# Design review: a minibinder for a SAM-dependent methyltransferase

A phenylalanine on a loop near the target's N terminus is the most distinctive residue of this site, with side chains from both binder helices gathered around it. The target is a SAM-dependent methyltransferase from Betaproteobacteria, possibly a single domain of it, and the binder has 63 residues.

Target sequence: MNPDQLFVSAPSEWVVRCAPLIRSGGRVLDVACGTGRHTRFLIQAGFKVEAVDRDVSALAFLPGVVARQADLEGEPWPYSAGELDGIVVTNYLYRPLFLHLFEALAVGGVLIYETFSEGNQRLGRPRNTDYLLKSGELLEQVKARLEVNDYEELCVLGNNRAVVQRICAVKAAR

Starting design: QITPAEAYADEIIFLRGQLEMAREMARSGELSPEEFREVEEELLSGIAFLLRFYEEAKAASAR

The predicted pose of the binder on its target:
């Protein structure tokens, strides 16, 4: 048996903590979903989940998911304005997507975002600063368009140390 | 309709299944001791915070 097929990581504590802010039974997009650790949890929590990644083969055996294979950096953004009740992004940064994420949220929709920040290159991957948030960057980008519920910039300790920024924000009525 | 407590409990059950499989693979030698320690730590950490969320959700629904 292939170990990669056996060991799906736990969902992020940030995602689990913030998910209840999303409208019950709402439509949620898991961006750059990888092996689907958040997709699986969000389906279990009763959301209507779509997962998008360049490679969605790991989701082949996950019942109830709508999997979309897409190159979000080289192809047009495939989601409509106001379509989503929640968006989850973890361990992924492509700055041109920020406005698309904000526009795809419905009013009351929730953005949950957690990814690596400057300082992480001293601990592990990613090391390329193009893939690292600058200090305060996630807050500055998000607060311009959404109402921020919680924001943290921290070093996550333990076996897999990382420097991260994480945010939970809600699209307010205009 | 899935309650928050049910969602947390279902995820805990899934992670415990992953942990049991990892322990079996360590015993068979399919995982090295270092690989097993990393997997076990991650799974146990996830189970621990989900148990806290589960207890909080149960307490809230009991009121």
């Amino acid at each position: 048996m292939n170990p990669d097929q056996l060991f799906v990581s736990a969902p992020s504590e940030w995602v689990v903590r913030c998910a209840p802010l999303i409208r019950s039974g709402g439509r949620v997009l898991d961006v750059a979903c990888g092996t689907g650790r958040h997709t699986r949890f969000l389906i279990q929590a009763g959301f209507k989940v779509e997962a998008v990644d360049r490679d969605v083969s790991a989701l082949a055996f996950l019942p109830g998911v709508v999997a979309r294979q897409a190159d979000l950096e080289g192809e047009p953004w495939p989601y409509s304005a106001g379509e989503l009740d929640g968006i989850v992004v973890t361990n992924y940064l492509y700055r041109p997507l920020f406005l698309h994420l904000f526009e795809a949220l419905a009013v009351g929709g929730v953005l949950i975002y957690e990814t690596f920040s400057e300082g992480n290159q001293r601990l592990g991957r990613p090391r390329n600063t193009d893939y690292l948030l600058k200090s305060g960057e996630l807050l500055e980008q998000v607060k311009a368009r959404l109402e921020v519920n919680d924001y943290e910039e921290l070093c996550v300790l333990g076996n897999n140390r990382a420097v991260v920024q994480r945010i939970c924000a809600v699209k307010a009525a205009r | 309709q899935i309650t928050p407590a049910e969602a947390y409990a279902d995820e805990i059950i899934f992670l415990r299944g992953q942990l049991e499989m990892a322990r079996e693979m360590a015993r068979s030698g399919e995982l090295s001791p270092e690989e097993f320690r990393e997997v076990e730590e991650e799974l146990l950490s996830g189970i621990a915070f989900l148990l806290r969320f589960y207890e909080e959700a149960k307490a809230a629904s009991a009121r």

All structures and outcomes here reflect a prediction model's reading of the interface, and none was measured.

## 1. L50A

The first change shortens Leu50, which lies on the binder's second helix against target Val16. Computed binding drops sharply from the starting design, and the binder can no longer be placed reliably. Alanine is probably too short to cover the valine. The starting design remains the current lead.

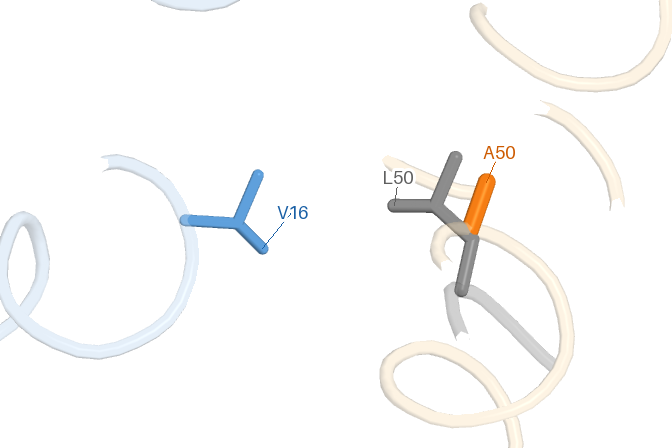
L50A beside target Val16, with the old side chain gray, the new one orange and the target blue. These views use one predicted model apiece and draw its polar contacts as dashes; the text counts only contacts that most of the models share.

## 2. M21E

Met21, on the binder's first helix, only grazes target Leu6. With glutamate there, predicted binding is reduced. Glu21 rests against target Phe7, where a negative charge may be poorly suited to the aromatic ring.

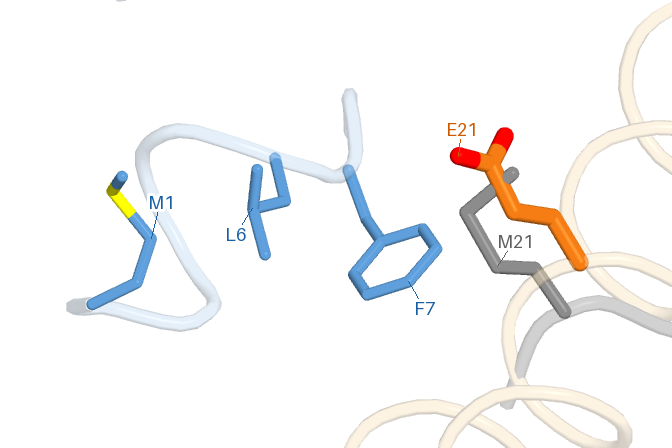
M21E with target Met1, Leu6 and Phe7.

## 3. M25I and L31Y

Binder Met25 contacts target Leu6 and Phe7, and Leu31, in the binder's connecting loop, also meets Phe7. Replacing them with isoleucine and tyrosine leaves the candidate far behind, with no dependable docking arrangement. Branching at one position or bulk at the other could disturb the fit around Phe7.

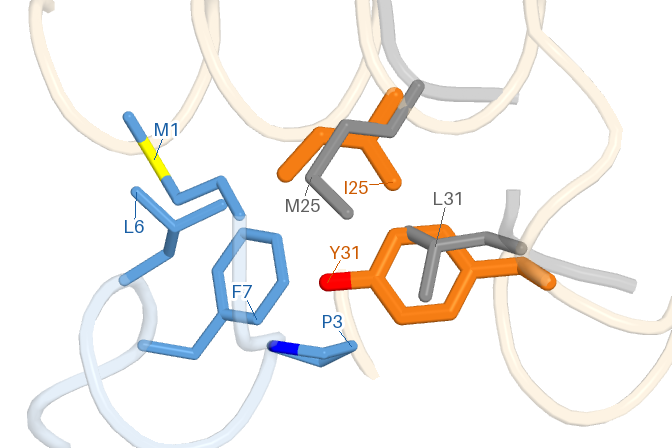
M25I and L31Y overlaid on the earlier pose, near target Met1, Pro3, Leu6 and Phe7.

## 4. E11M

Methionine replaces first-helix Glu11, which lies against target Pro11 and Phe41 and forms a salt bridge with Arg40. Computed binding goes up substantially, making this the current lead.

Binder Met11 touches the same target residues, and binder Phe49 gains contact with target Pro11. The salt bridge apparently did not repay the cost of holding an acid against a largely nonpolar patch.

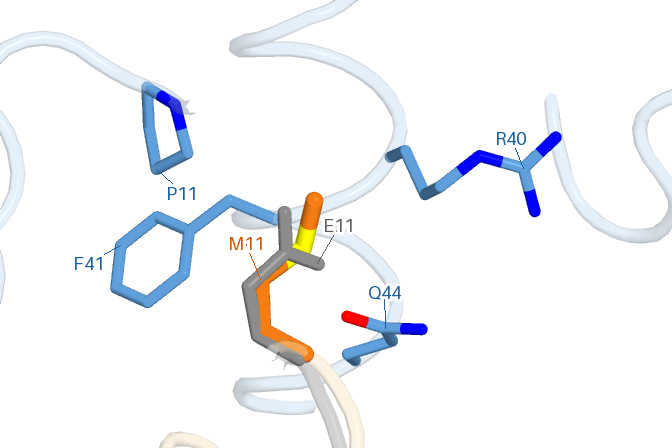
E11M among target Pro11, Arg40, Phe41 and Gln44.

## 5. D10Q and F53R

These changes affect binder Asp10, next to target Gln44, and binder Phe53, which spans target Glu13, Val16 and Arg17. The candidate scores far below the current lead, and its placement becomes uncertain. Arginine might be repelled by target Arg17, but losing the aspartate's charge could matter too.

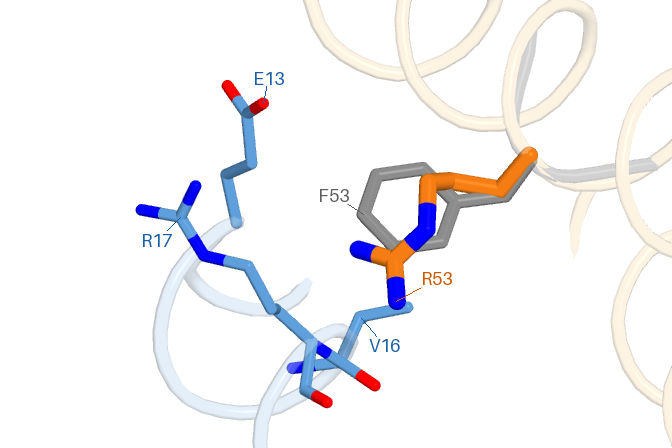
F53R overlaid on the earlier pose, with target Glu13, Val16 and Arg17.

## 6. V39A and E42G

Both changes trim the binder's second helix, where Val39 meets target Pro3 and Phe7, and Glu42 hydrogen-bonds to target Ser9. Predicted binding is greatly reduced, and no trustworthy complex emerges. Alanine offers less packing surface and glycine tends to destabilize helices, so either may be responsible.

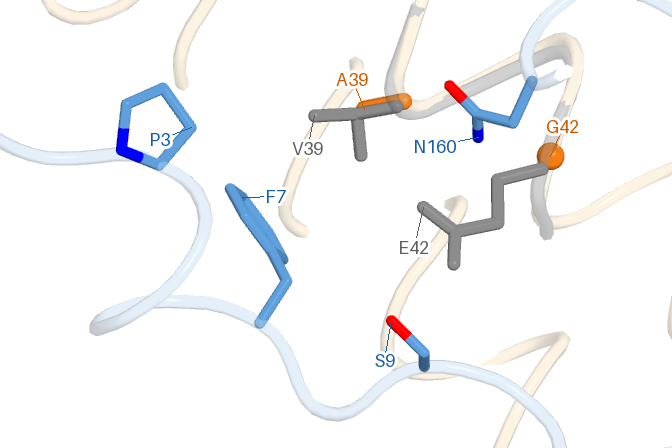
V39A and E42G overlaid on the earlier pose, near target Pro3, Phe7, Ser9 and Asn160.

## 7. M11H

Histidine takes the place of binder Met11, which sits against target Pro11, Arg40 and Phe41. Predicted binding is essentially unchanged, so methionine stays.

His11 keeps those contacts and adds a hydrogen bond to target Gln44. Since two such different side chains do comparably well, the earlier gain may owe more to removing glutamate than to methionine itself.

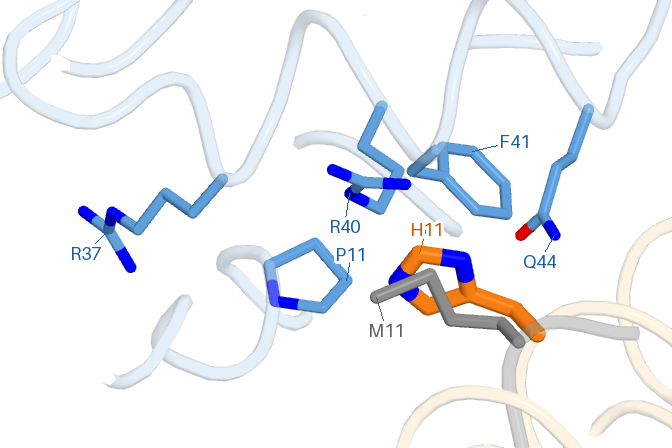
M11H with target Pro11, Arg37, Arg40, Phe41 and Gln44.

## 8. E38N and F53Y

Binder Glu38, which has no consistent partner, becomes asparagine, while binder Phe53, over target Glu13, Val16 and Arg17, becomes tyrosine. The pair scores about level with the current lead and is not kept.

Tyr53 preserves the packing and hydrogen-bonds to target Glu13, and Asn38 brushes target Asn160. Elsewhere, binder Gln18 loses target Phe7 and binder Phe49 loses target Pro11, perhaps offsetting the new bond.

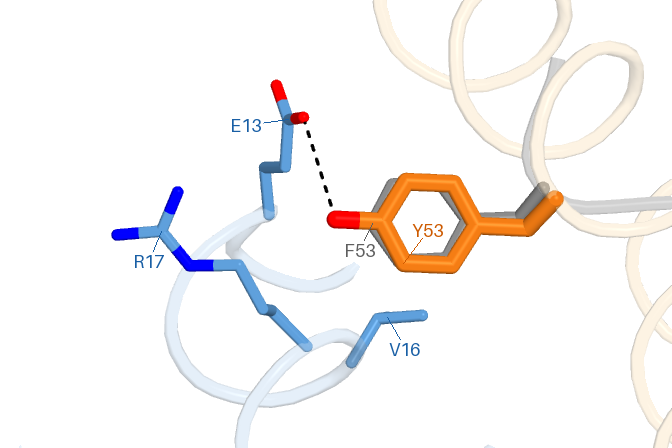
F53Y against target Glu13, Val16 and Arg17.

## 9. P4W

Pro4, at the start of the binder's first helix, makes no lasting contact with the target. With tryptophan there, the candidate comes out ahead in the prediction and becomes the current lead.

Trp4 reaches target Ala19, Pro20, Phe41, Ala45 and Phe47. Binder Ile2 now meets Ala45 too, although binder Phe49 leaves target Pro11. The large ring likely helps by covering a hydrophobic patch beyond proline's reach.

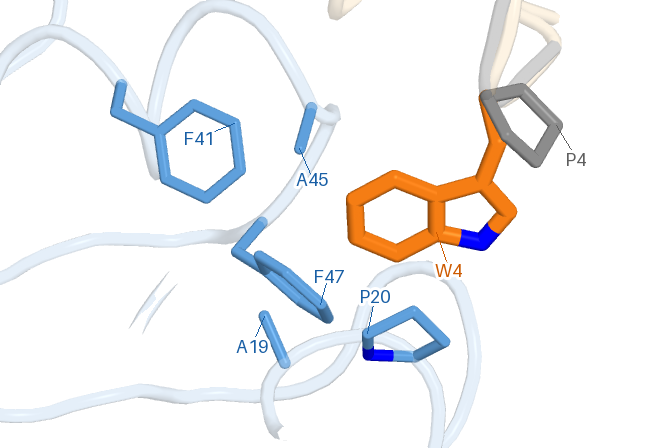
P4W with target Ala19, Pro20, Phe41, Ala45 and Phe47.

## 10. M21K

Binder Met21, which now lies against target Phe7, becomes lysine. Computed binding holds about steady, and methionine is retained.

Lys21 still touches Phe7 and hydrogen-bonds to the backbone of target Leu6, while the backbone of binder Met11 bonds to target Gln44. The position seems to accept a long, positive side chain more readily than glutamate, though that was tested in an earlier design.

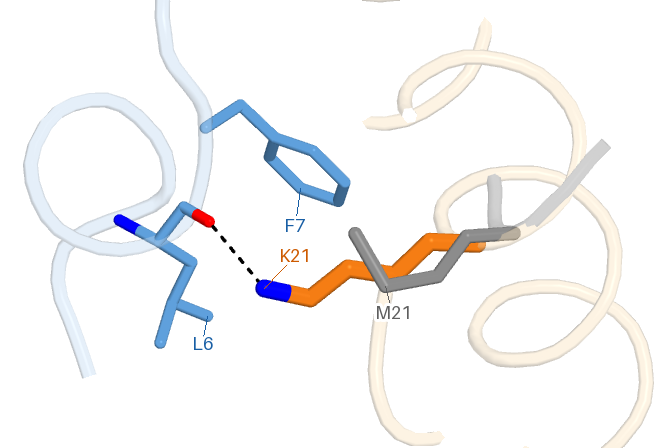
M21K beside target Leu6 and Phe7.

## 11. Q18V

Valine replaces first-helix Gln18, which contacts target Phe7 and hydrogen-bonds to the backbone of target Val8. The prediction is roughly a tie, leaving the current lead in place.

Val18 meets target Met1 and Leu6 instead. Binder Met21 shifts from target Phe7 to Met1, and binder Ala22 and Leu31 also lose Phe7. The target's N terminus may allow more than one comparable packing arrangement.

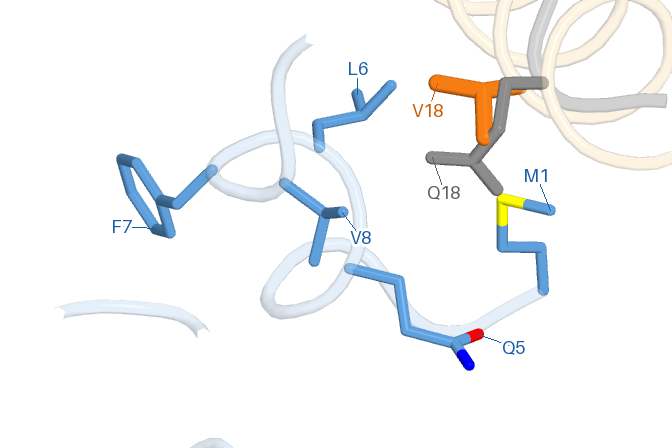
Q18V with target Met1, Gln5, Leu6, Phe7 and Val8.

## 12. M25F and E42H

Rings replace binder Met25, which touches target Met1 and Phe7, and binder Glu42, which rests on target Ser9. The candidate scores about the same, and neither change is carried forward.

Phe25 covers target Leu6 and Phe7. His42 meets target Ser9 and Ala10, hydrogen-bonding to the latter's backbone. The contacts do not explain why this brings no gain.

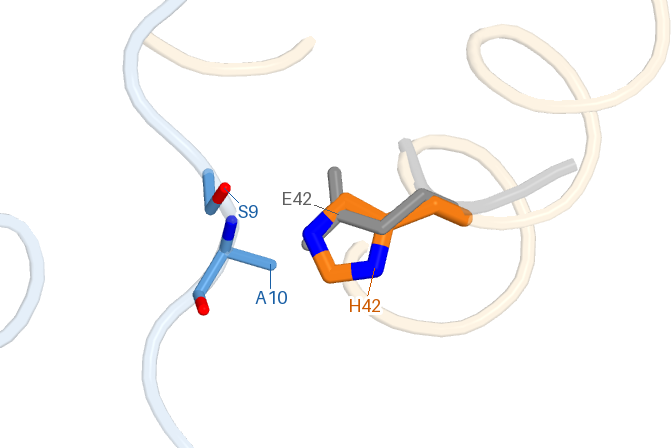
E42H beside target Ser9 and Ala10.

## 13. D10K

This change reverses the charge of first-helix Asp10, a neighbor of target Gln44. The candidate is far inferior by the score.

Lys10 still touches Gln44, so the contacts offer no explanation. One possibility is that a negative charge suits the region around target Arg37 and Arg40. The result also cautions against blaming candidate 5 on F53R alone.

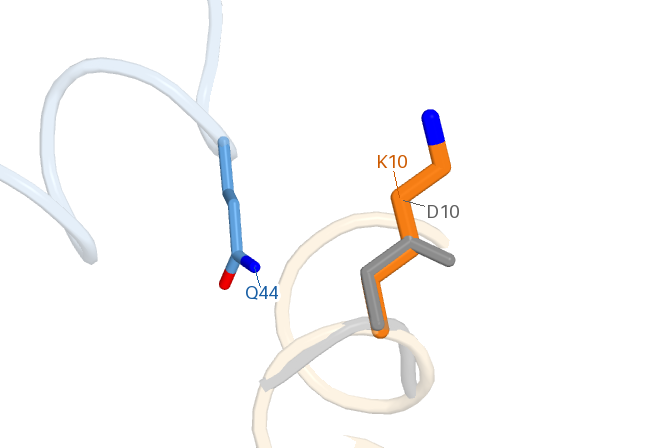
D10K next to target Gln44.

## 14. L31I and E42V

Beta-branched residues replace binder Leu31, on target Phe7, and binder Glu42, on target Ser9. Predicted binding hardly moves, and the current lead stands.

Ile31 maintains the contact with Phe7, whereas Val42 only skims target Ser9, Ala10 and Asn160. Glutamate therefore appears dispensable at binder position 42.

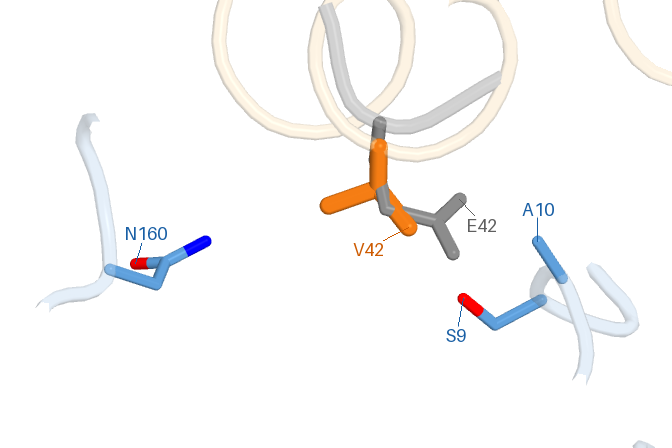
E42V with target Ser9, Ala10 and Asn160.

## 15. W4R

Arginine replaces binder Trp4, which covers target Ala19, Pro20, Phe41, Ala45 and Phe47. Computed binding goes down steeply. Arg4 retains only target Pro20, which suggests that this patch needs a broad nonpolar surface and that length alone is insufficient.

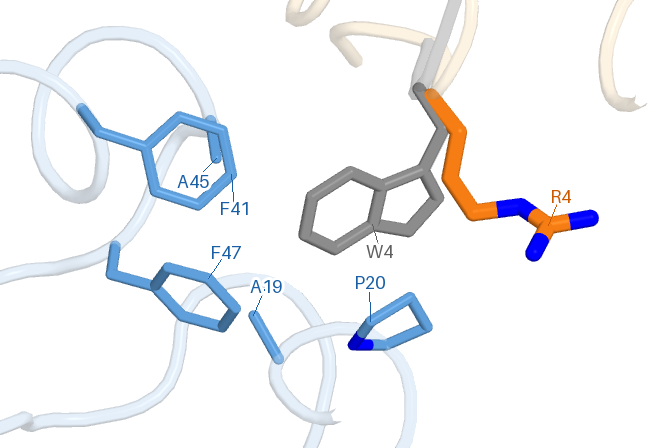
W4R with target Ala19, Pro20, Phe41, Ala45 and Phe47.

## 16. I2P and E42D

Ile2, in the binder's N-terminal loop against target Ala45, becomes proline, and binder Glu42, against target Ser9, shortens to aspartate. Predicted binding is improved, and both changes join the current lead.

Pro2 touches target Ala45 and Gly46. Asp42 keeps Ser9 and hydrogen-bonds to the backbone of target Ala10, while the backbone of binder Met11 bonds to target Gln44. Proline may steady the terminus, but neither change is tested alone, and a similar bond to Ala10 came without a gain in candidate 12.

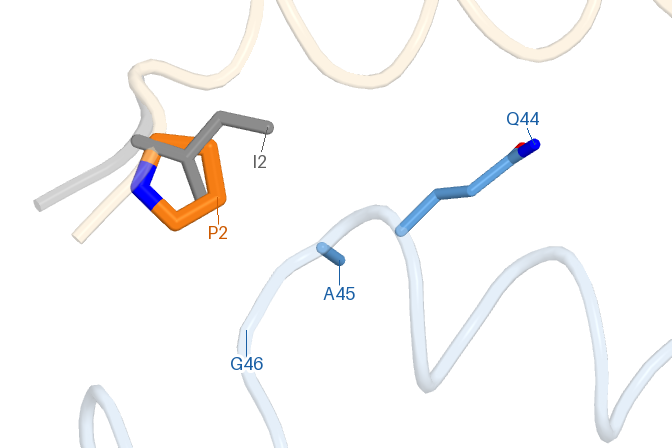
I2P near target Gln44, Ala45 and Gly46.

## 17. F14R

Phe14, on the binder's first helix, lies against target Val8 and Arg40. The arginine version comes out behind in the prediction.

Arg14 makes only glancing contact with target Gln44, and binder Val39 loses target Pro3. Lost aromatic packing and repulsion from target Arg40 are both plausible causes.

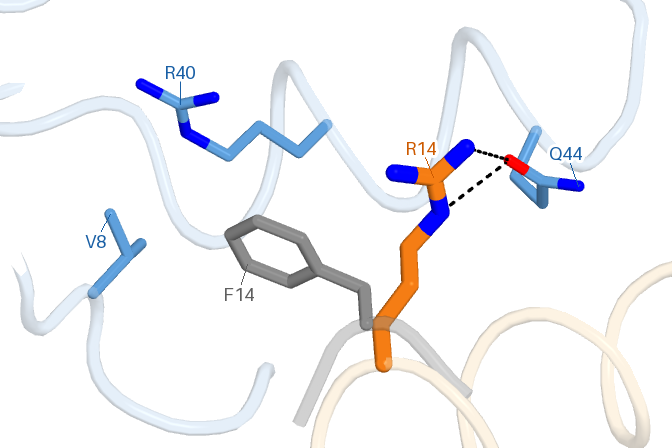
F14R with target Val8, Arg40 and Gln44.

## 18. M25Q

Glutamine replaces binder Met25 beside target Phe7. Computed binding is about the same, so the change is not adopted.

Gln25 still meets Phe7, though binder Glu35 and Val39 lose target Pro3. A neutral polar side chain of similar length seems able to supply this contact.

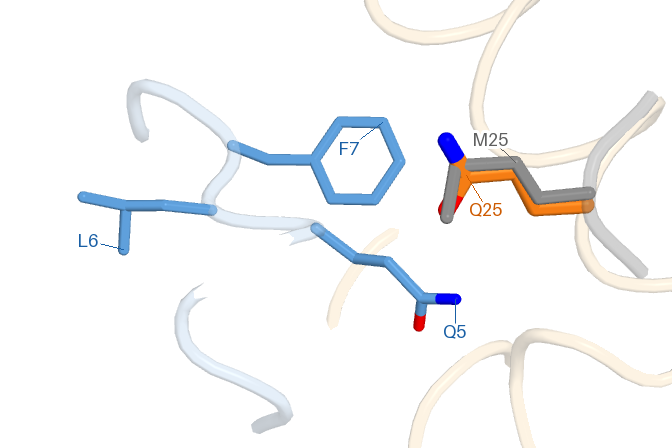
M25Q near target Gln5, Leu6 and Phe7.

## The best design and what the target wants

Candidate 16 is the best overall. It carries I2P, P4W, E11M and E42D, scores far above the start and has a confidently predicted interface.

Final design: QPTWAEAYADMIIFLRGQLEMAREMARSGELSPEEFREVEEDLLSGIAFLLRFYEEAKAASAR

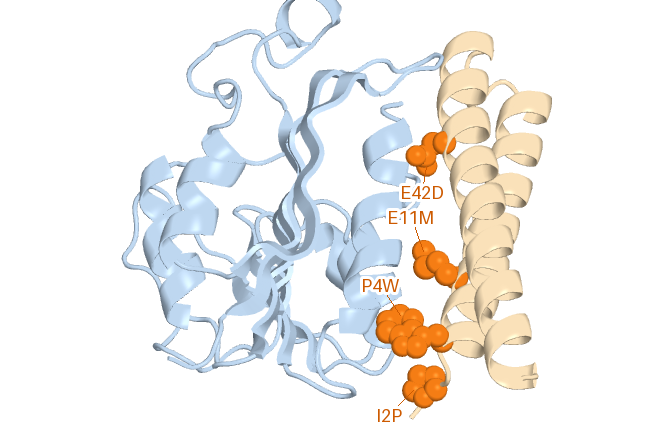
The final complex, with the target pale blue, the binder pale orange and the side chains changed from the start as orange spheres.

The predictions favor a binder that covers the nonpolar surface around target Phe41. The clearest gains come from tryptophan at binder position 4 and from replacing the acid at position 11, where methionine and histidine do about equally well. They also favor keeping binder Phe14 against target Val8 and Arg40, binder Leu50 against target Val16, and aspartate at binder position 10. Phenylalanine or tyrosine appears suitable at binder position 53, and Pro2 and Asp42 are favored as a pair.

Around target Phe7, the predictions allow more variety: binder Val18, Lys21, Phe25, Gln25 and Ile31 all appear in candidates that match their lead. Added hydrogen bonds do not reliably raise computed binding.

The single changes to avoid are arginine at binder position 4 or 14, lysine at 10, glutamate at 21 and alanine at 50. The pairs M25I with L31Y, D10Q with F53R, and V39A with E42G are also strongly disfavored, although each change's share remains unresolved.